Engineer: The target is the TY-Chap N-terminal domain-containing protein from Arachnia propionica: MTGWREFDPALTQVLVELPDEAVLVVSGRGRLVQFLRGGDRMAVEVSNDSPGDEPRLRDRQWRLADEWAGLWRRDFPRPAGQREAAVIVAETGHVLRNVWGWTGLDGFRYESWVEITRKVFGFFPRSEERRIRWPGLGLPERLHPDRMDE

The starting design is a 94-residue minibinder: FDFDFDFDFDFDFDDIERALRIVRRLFDLVLRRYPNPESVRRRQLVSLYQATERDPALLRDFLAGLAEEFRRDPSPDTVVQVSRGFYRLLVFRQ

How does it sit?

Analyst: The structures are predicted, and each binding outcome is computed from their interfaces rather than measured. The binder leans mainly on helices 2 and 4. Its R41, R84 and R88 form salt bridges with target glutamates, and its loop residue E38 pairs with target R142. Binder V40 and F92 rest on the target's strands, and binder F86 meets target F124 in a loop.

Engineer: With that as the reference, what does E68V do?

Analyst: The prediction is unchanged. In helix 3, the glutamate only grazes target F123 and the valine only grazes target F121, so little is traded.

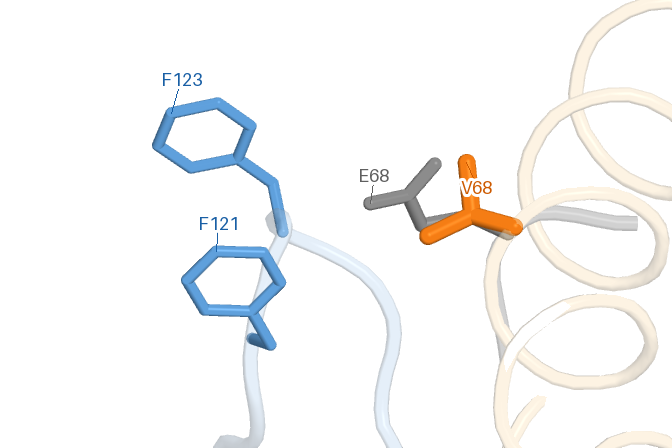
E68V near target F121 and F123, with the old side chain gray, the new one orange and target residues blue. These views use one predicted model apiece and draw its polar contacts as dashes; the text follows the consensus of the predictions, so the two can differ.

Engineer: What about A51S/G65A?

Analyst: No predicted change. Position 51, in helix 2, has no lasting target contact either way. In helix 3, A65 settles against target F124, which glycine only brushes, but binder R72 also nears the like-charged target R126, perhaps offsetting that.

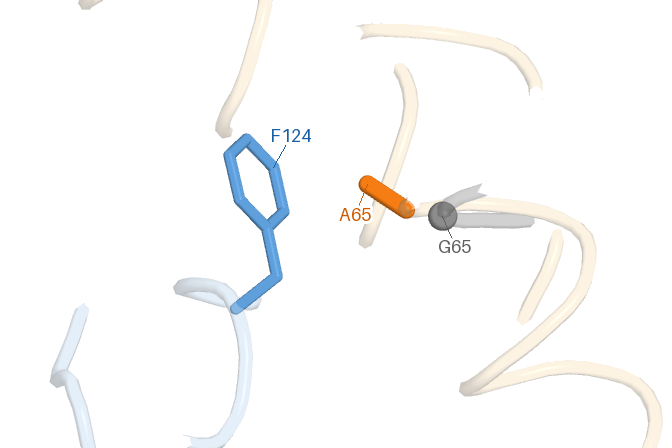
G65A with target F124.

Engineer: And A51G?

Analyst: It comes out level. Neither residue keeps a hold on the target, so removing the methyl group costs no direct contact.

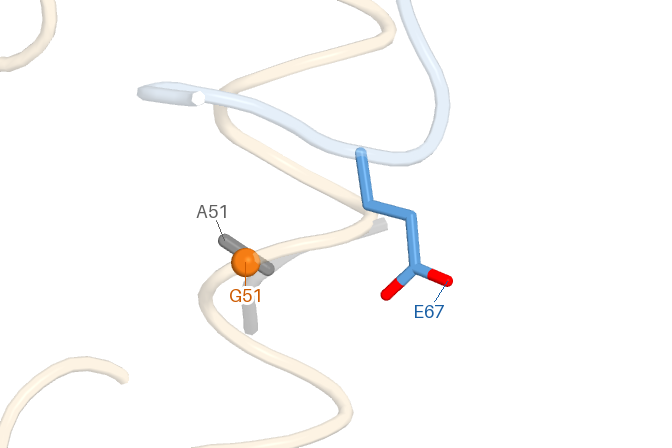
A51G with target E67.

Engineer: How does R43S fare?

Analyst: Neither a predicted gain nor a loss. The helix 2 arginine lies against target L32, while serine just skims target D66, A69 and L71. That packing appears dispensable in this reference.

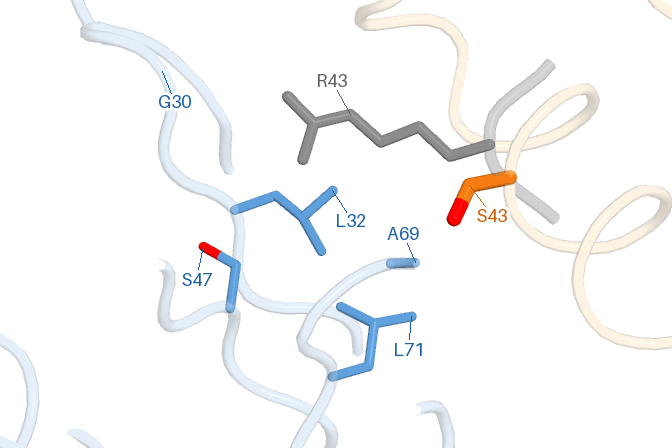
R43S with target G30, L32, S47, A69 and L71.

Engineer: What happens with D61K?

Analyst: The mutant ties with the reference. The longer lysine reaches from helix 3 to lie against target F124, which aspartate hardly meets, but the extra packing brings no evident benefit.

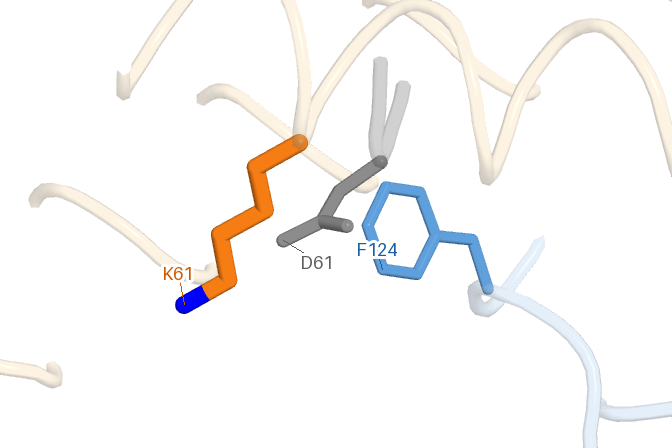
D61K with target F124.

Engineer: And A51N?

Analyst: The prediction holds steady. Asparagine gains only a glancing contact with target D66, and the original alanine stays.

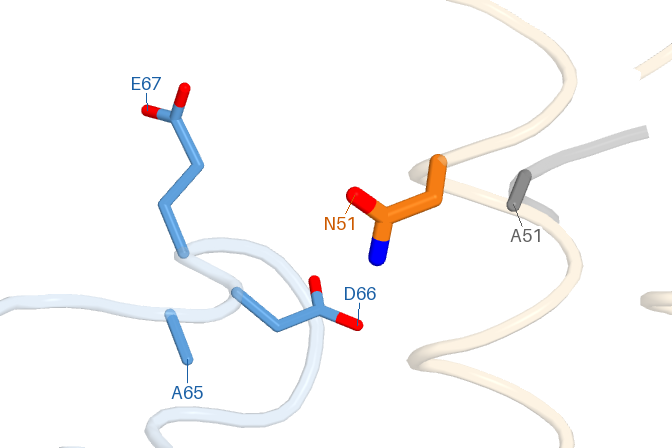
A51N with target A65, D66 and E67.

Engineer: What does P35R/R41Y give?

Analyst: A predicted gain, making it the reference. In the loop before helix 2, a faint contact with target D146 becomes one with target M148. Tyrosine gives up the arginine's salt bridges to target E111 and E129 and its packing on target W113. Elsewhere, binder E69 pairs with target R126 as binder D73 lets go. These contacts don't explain the gain, and neither mutation can take the credit alone.

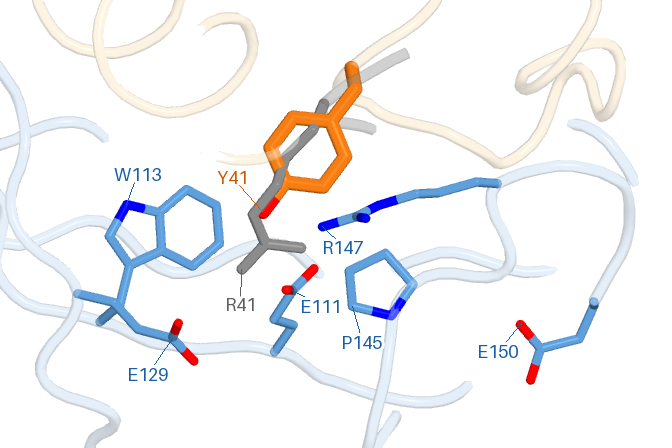
R41Y with target E111, W113, E129 and P145.

Engineer: How about R43K/L89N?

Analyst: A large predicted loss, with no reliable placement on the target. In this reference, binder R43 lies against target L32, S47 and L71, pairs with target D49 and hydrogen-bonds to the backbone of target A69. Lysine keeps the charge but may not reproduce that network. Binder L89, in helix 4, rests on target P125, so either mutation could be responsible.

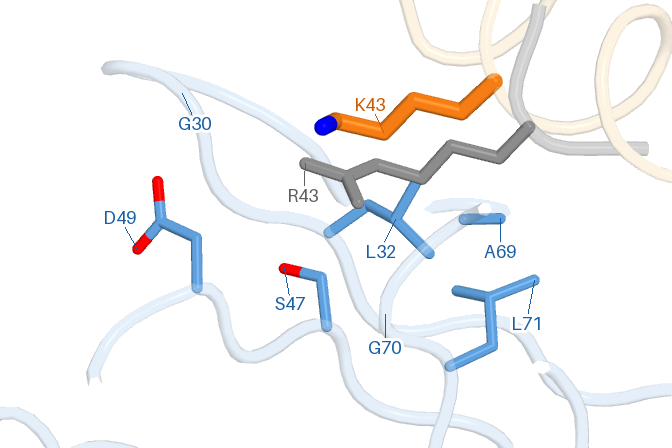
R43K with target L32, S47, D49, A69 and L71.

Engineer: What does L89V do?

Analyst: It leaves the prediction where it is. The shorter valine loses touch with target P125, suggesting that this packing is not essential.

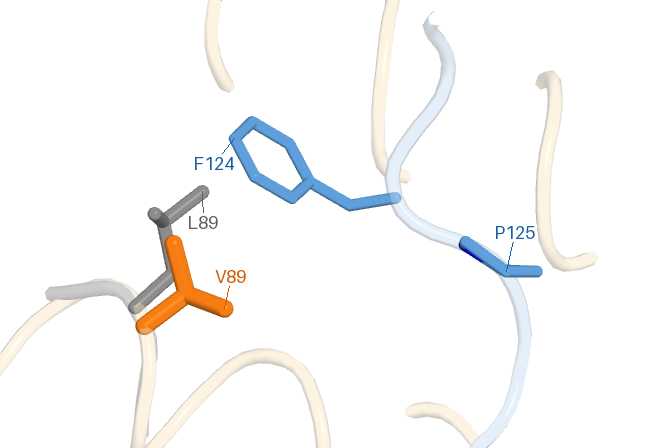
L89V with target F124 and P125.

Engineer: And L66Q/F92V?

Analyst: The predicted loss is large, and no dependable binding pose emerges. Binder F92, in helix 4, covers target L36, R37, G38, R41 and A43, a patch valine is probably too small to span. Binder L66, in helix 3, has no regular target contact but may support the fold, so the cause is unresolved.

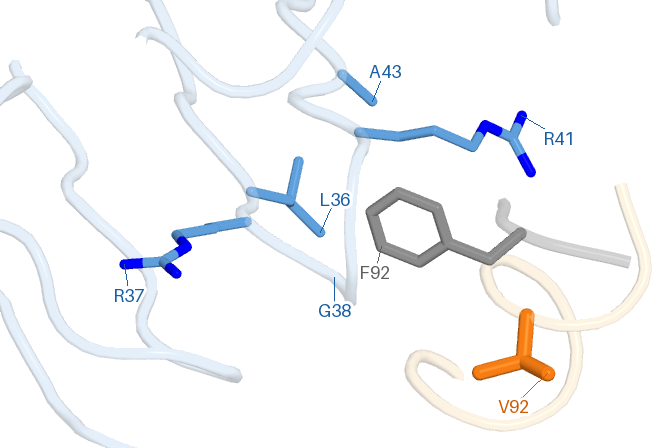
F92V laid onto the earlier design's pose, with target L36, R37, G38, R41 and A43.

Engineer: What comes of L66D/Q81N?

Analyst: A predicted loss, and the binder shifts. In helix 4, Q81 lies against target R126 and shares a backbone hydrogen bond with target S127; asparagine keeps neither. Binder F86 also leaves target F124, and binder R88 loses its salt bridge to target E115. Position 66 stays off the target, though a charge there might disturb the binder's own packing.

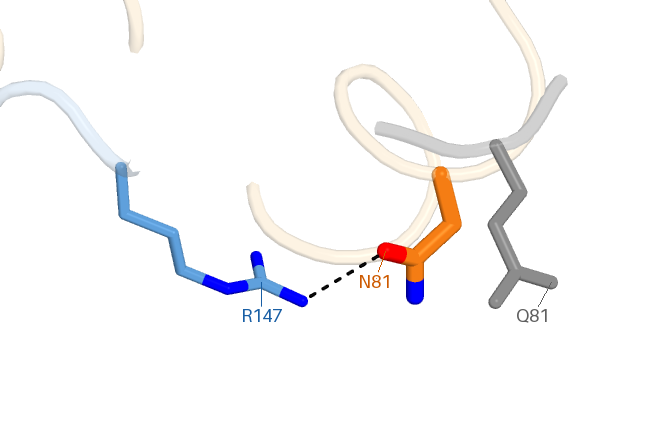
Q81N with target R147, the old binder laid onto the new pose.

Engineer: What is the result for E38R?

Analyst: A large predicted loss, leaving the binder's position uncertain. The glutamate nestles against target G28, R29 and G30, hydrogen-bonds to that backbone and pairs with target R142. Arginine probably fails because it is a poor acceptor for backbone amides and puts positive charge beside positive charge.

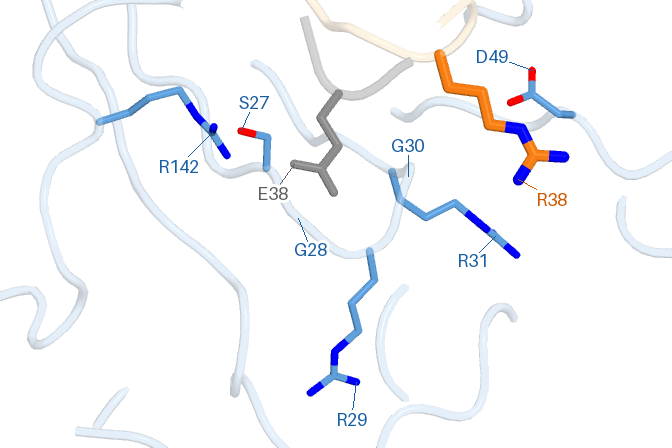
E38R laid onto the earlier design's pose, with target G28, R29, G30 and R142.

Engineer: And R35T/E38R?

Analyst: Again a large predicted loss without a credible pose. Binder R35 only brushes target M148, and threonine there does not make up for E38R, which is enough on its own to undo the interface.

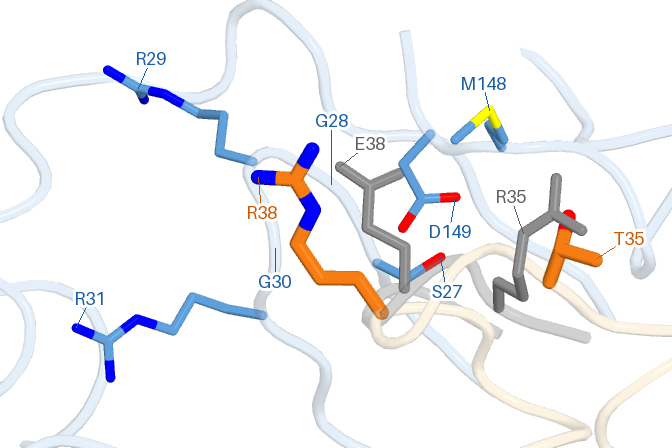
E38R and R35T with target G28, R29, G30 and M148.

Engineer: How does Q50H/L89E compare?

Analyst: It brings a predicted gain and becomes the reference. In helix 2, histidine lies against target W68 as glutamine does, perhaps suiting that aromatic surface with its flat ring. Binder E89 swaps packing on target P125 for a salt bridge with target K119. Either mutation, or both, could account for the gain.

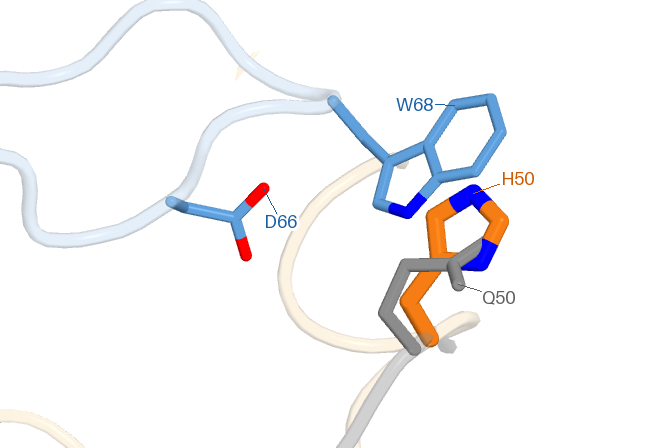
Q50H with target D66 and W68.

Engineer: What does Y41R do here?

Analyst: The predicted outcome is a draw. Arginine trades the tyrosine's packing on target P145 for salt bridges with target E111 and E129. Charge pairs need not pay off, possibly because forming them displaces water. Tyrosine stays.

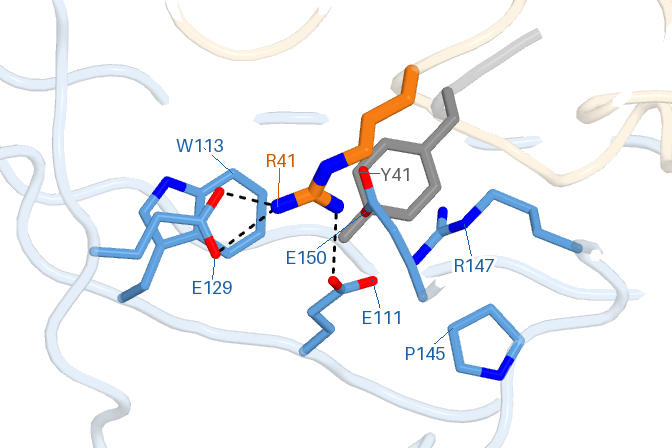
Y41R with target E111, W113, E129 and P145.

Engineer: And Q44R?

Analyst: This is a predicted gain, and it carries forward. From helix 2, arginine keeps the glutamine's hydrogen bond to target Q34 and adds a salt bridge with target E115. Its reach and charge likely suit this acidic stretch of strand, although contacts elsewhere also shift.

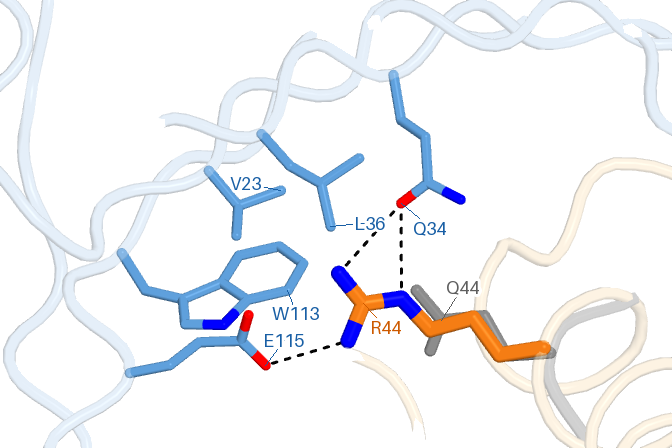
Q44R with target Q34, W113 and E115.

Engineer: What about R88V/E89Y?

Analyst: The pair gives a predicted loss. In helix 4, R88 bridges target E21 and E115 and hydrogen-bonds to the backbone of target R37, whereas valine only grazes target L36 and E115. Tyrosine loses the glutamate's hold on target K119 and F124. Removing those charge pairs plausibly hurts, but the two effects can't be separated.

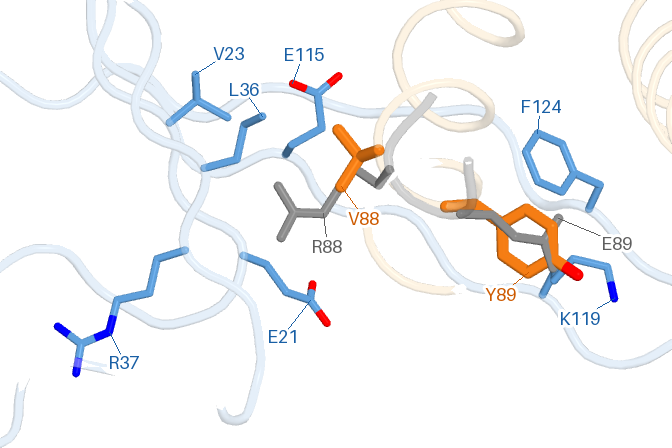
R88V and E89Y with target E21, R37, E115, K119 and F124.

Engineer: How does Y41R fare on the reference carrying Q44R?

Analyst: Here it yields a predicted gain and is kept. Arginine replaces packing on target P145 with a salt bridge to target E111, and binder E38 adds a hydrogen bond to the backbone of target G28. Since the same mutation is neutral without Q44R, its value seems to depend on its neighbors.

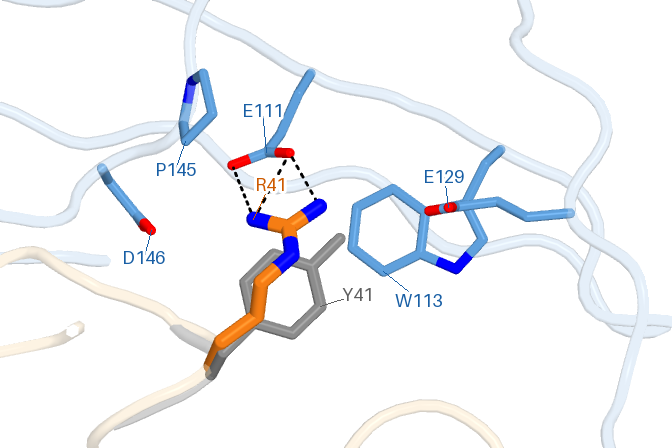
Y41R with target E111, W113, E129, P145 and D146.

Engineer: Which design is best overall?

Analyst: That mutant, with a confidently modelled interface and a large predicted gain over the start. It carries P35R/Q44R/Q50H/L89E, with position 41 back to arginine: FDFDFDFDFDFDFDDIERALRIVRRLFDLVLRRYRNPESVRRRRLVSLYHATERDPALLRDFLAGLAEEFRRDPSPDTVVQVSRGFYRELVFRQ

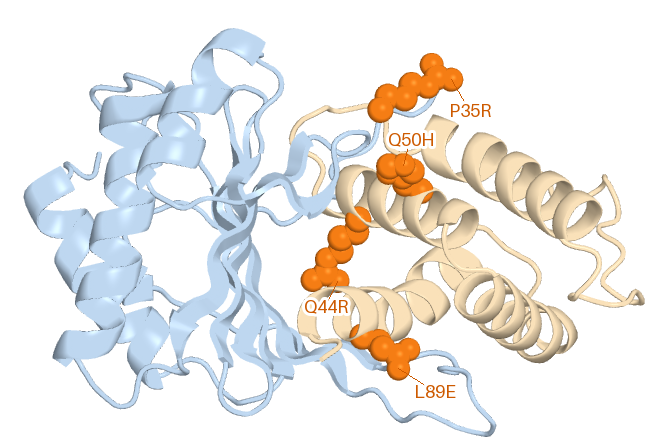
The final complex, with the target pale blue, the binder pale orange and side chains that differ from the start as orange spheres.

Engineer: So what does this target want from a binder?

Analyst: The predictions favor charges matched to each patch. The clearest cases are glutamate at binder 38, against the target's G28–G30 backbone and R142, and arginine at binder 44, reaching target Q34 and E115. Arginine at 41, facing target E111, helps once R44 is present.

Paired mutations give less certain support to binder R88 between target E21 and E115, R43 by target D49, Q81 against target R126, and a large aromatic at 92 over the target's L36–A43 patch. Binder H50 on target W68 and E89 by the target's K119–F124 loop are favored together, though that K119 salt bridge is absent from the final model.

The predictions argue against positive charge at binder 38 and, more tentatively, against shortening 81, 88 or 92 or making 66 polar. They show no benefit from the changes at the fringe, at binder 51, 61, 65 and 68.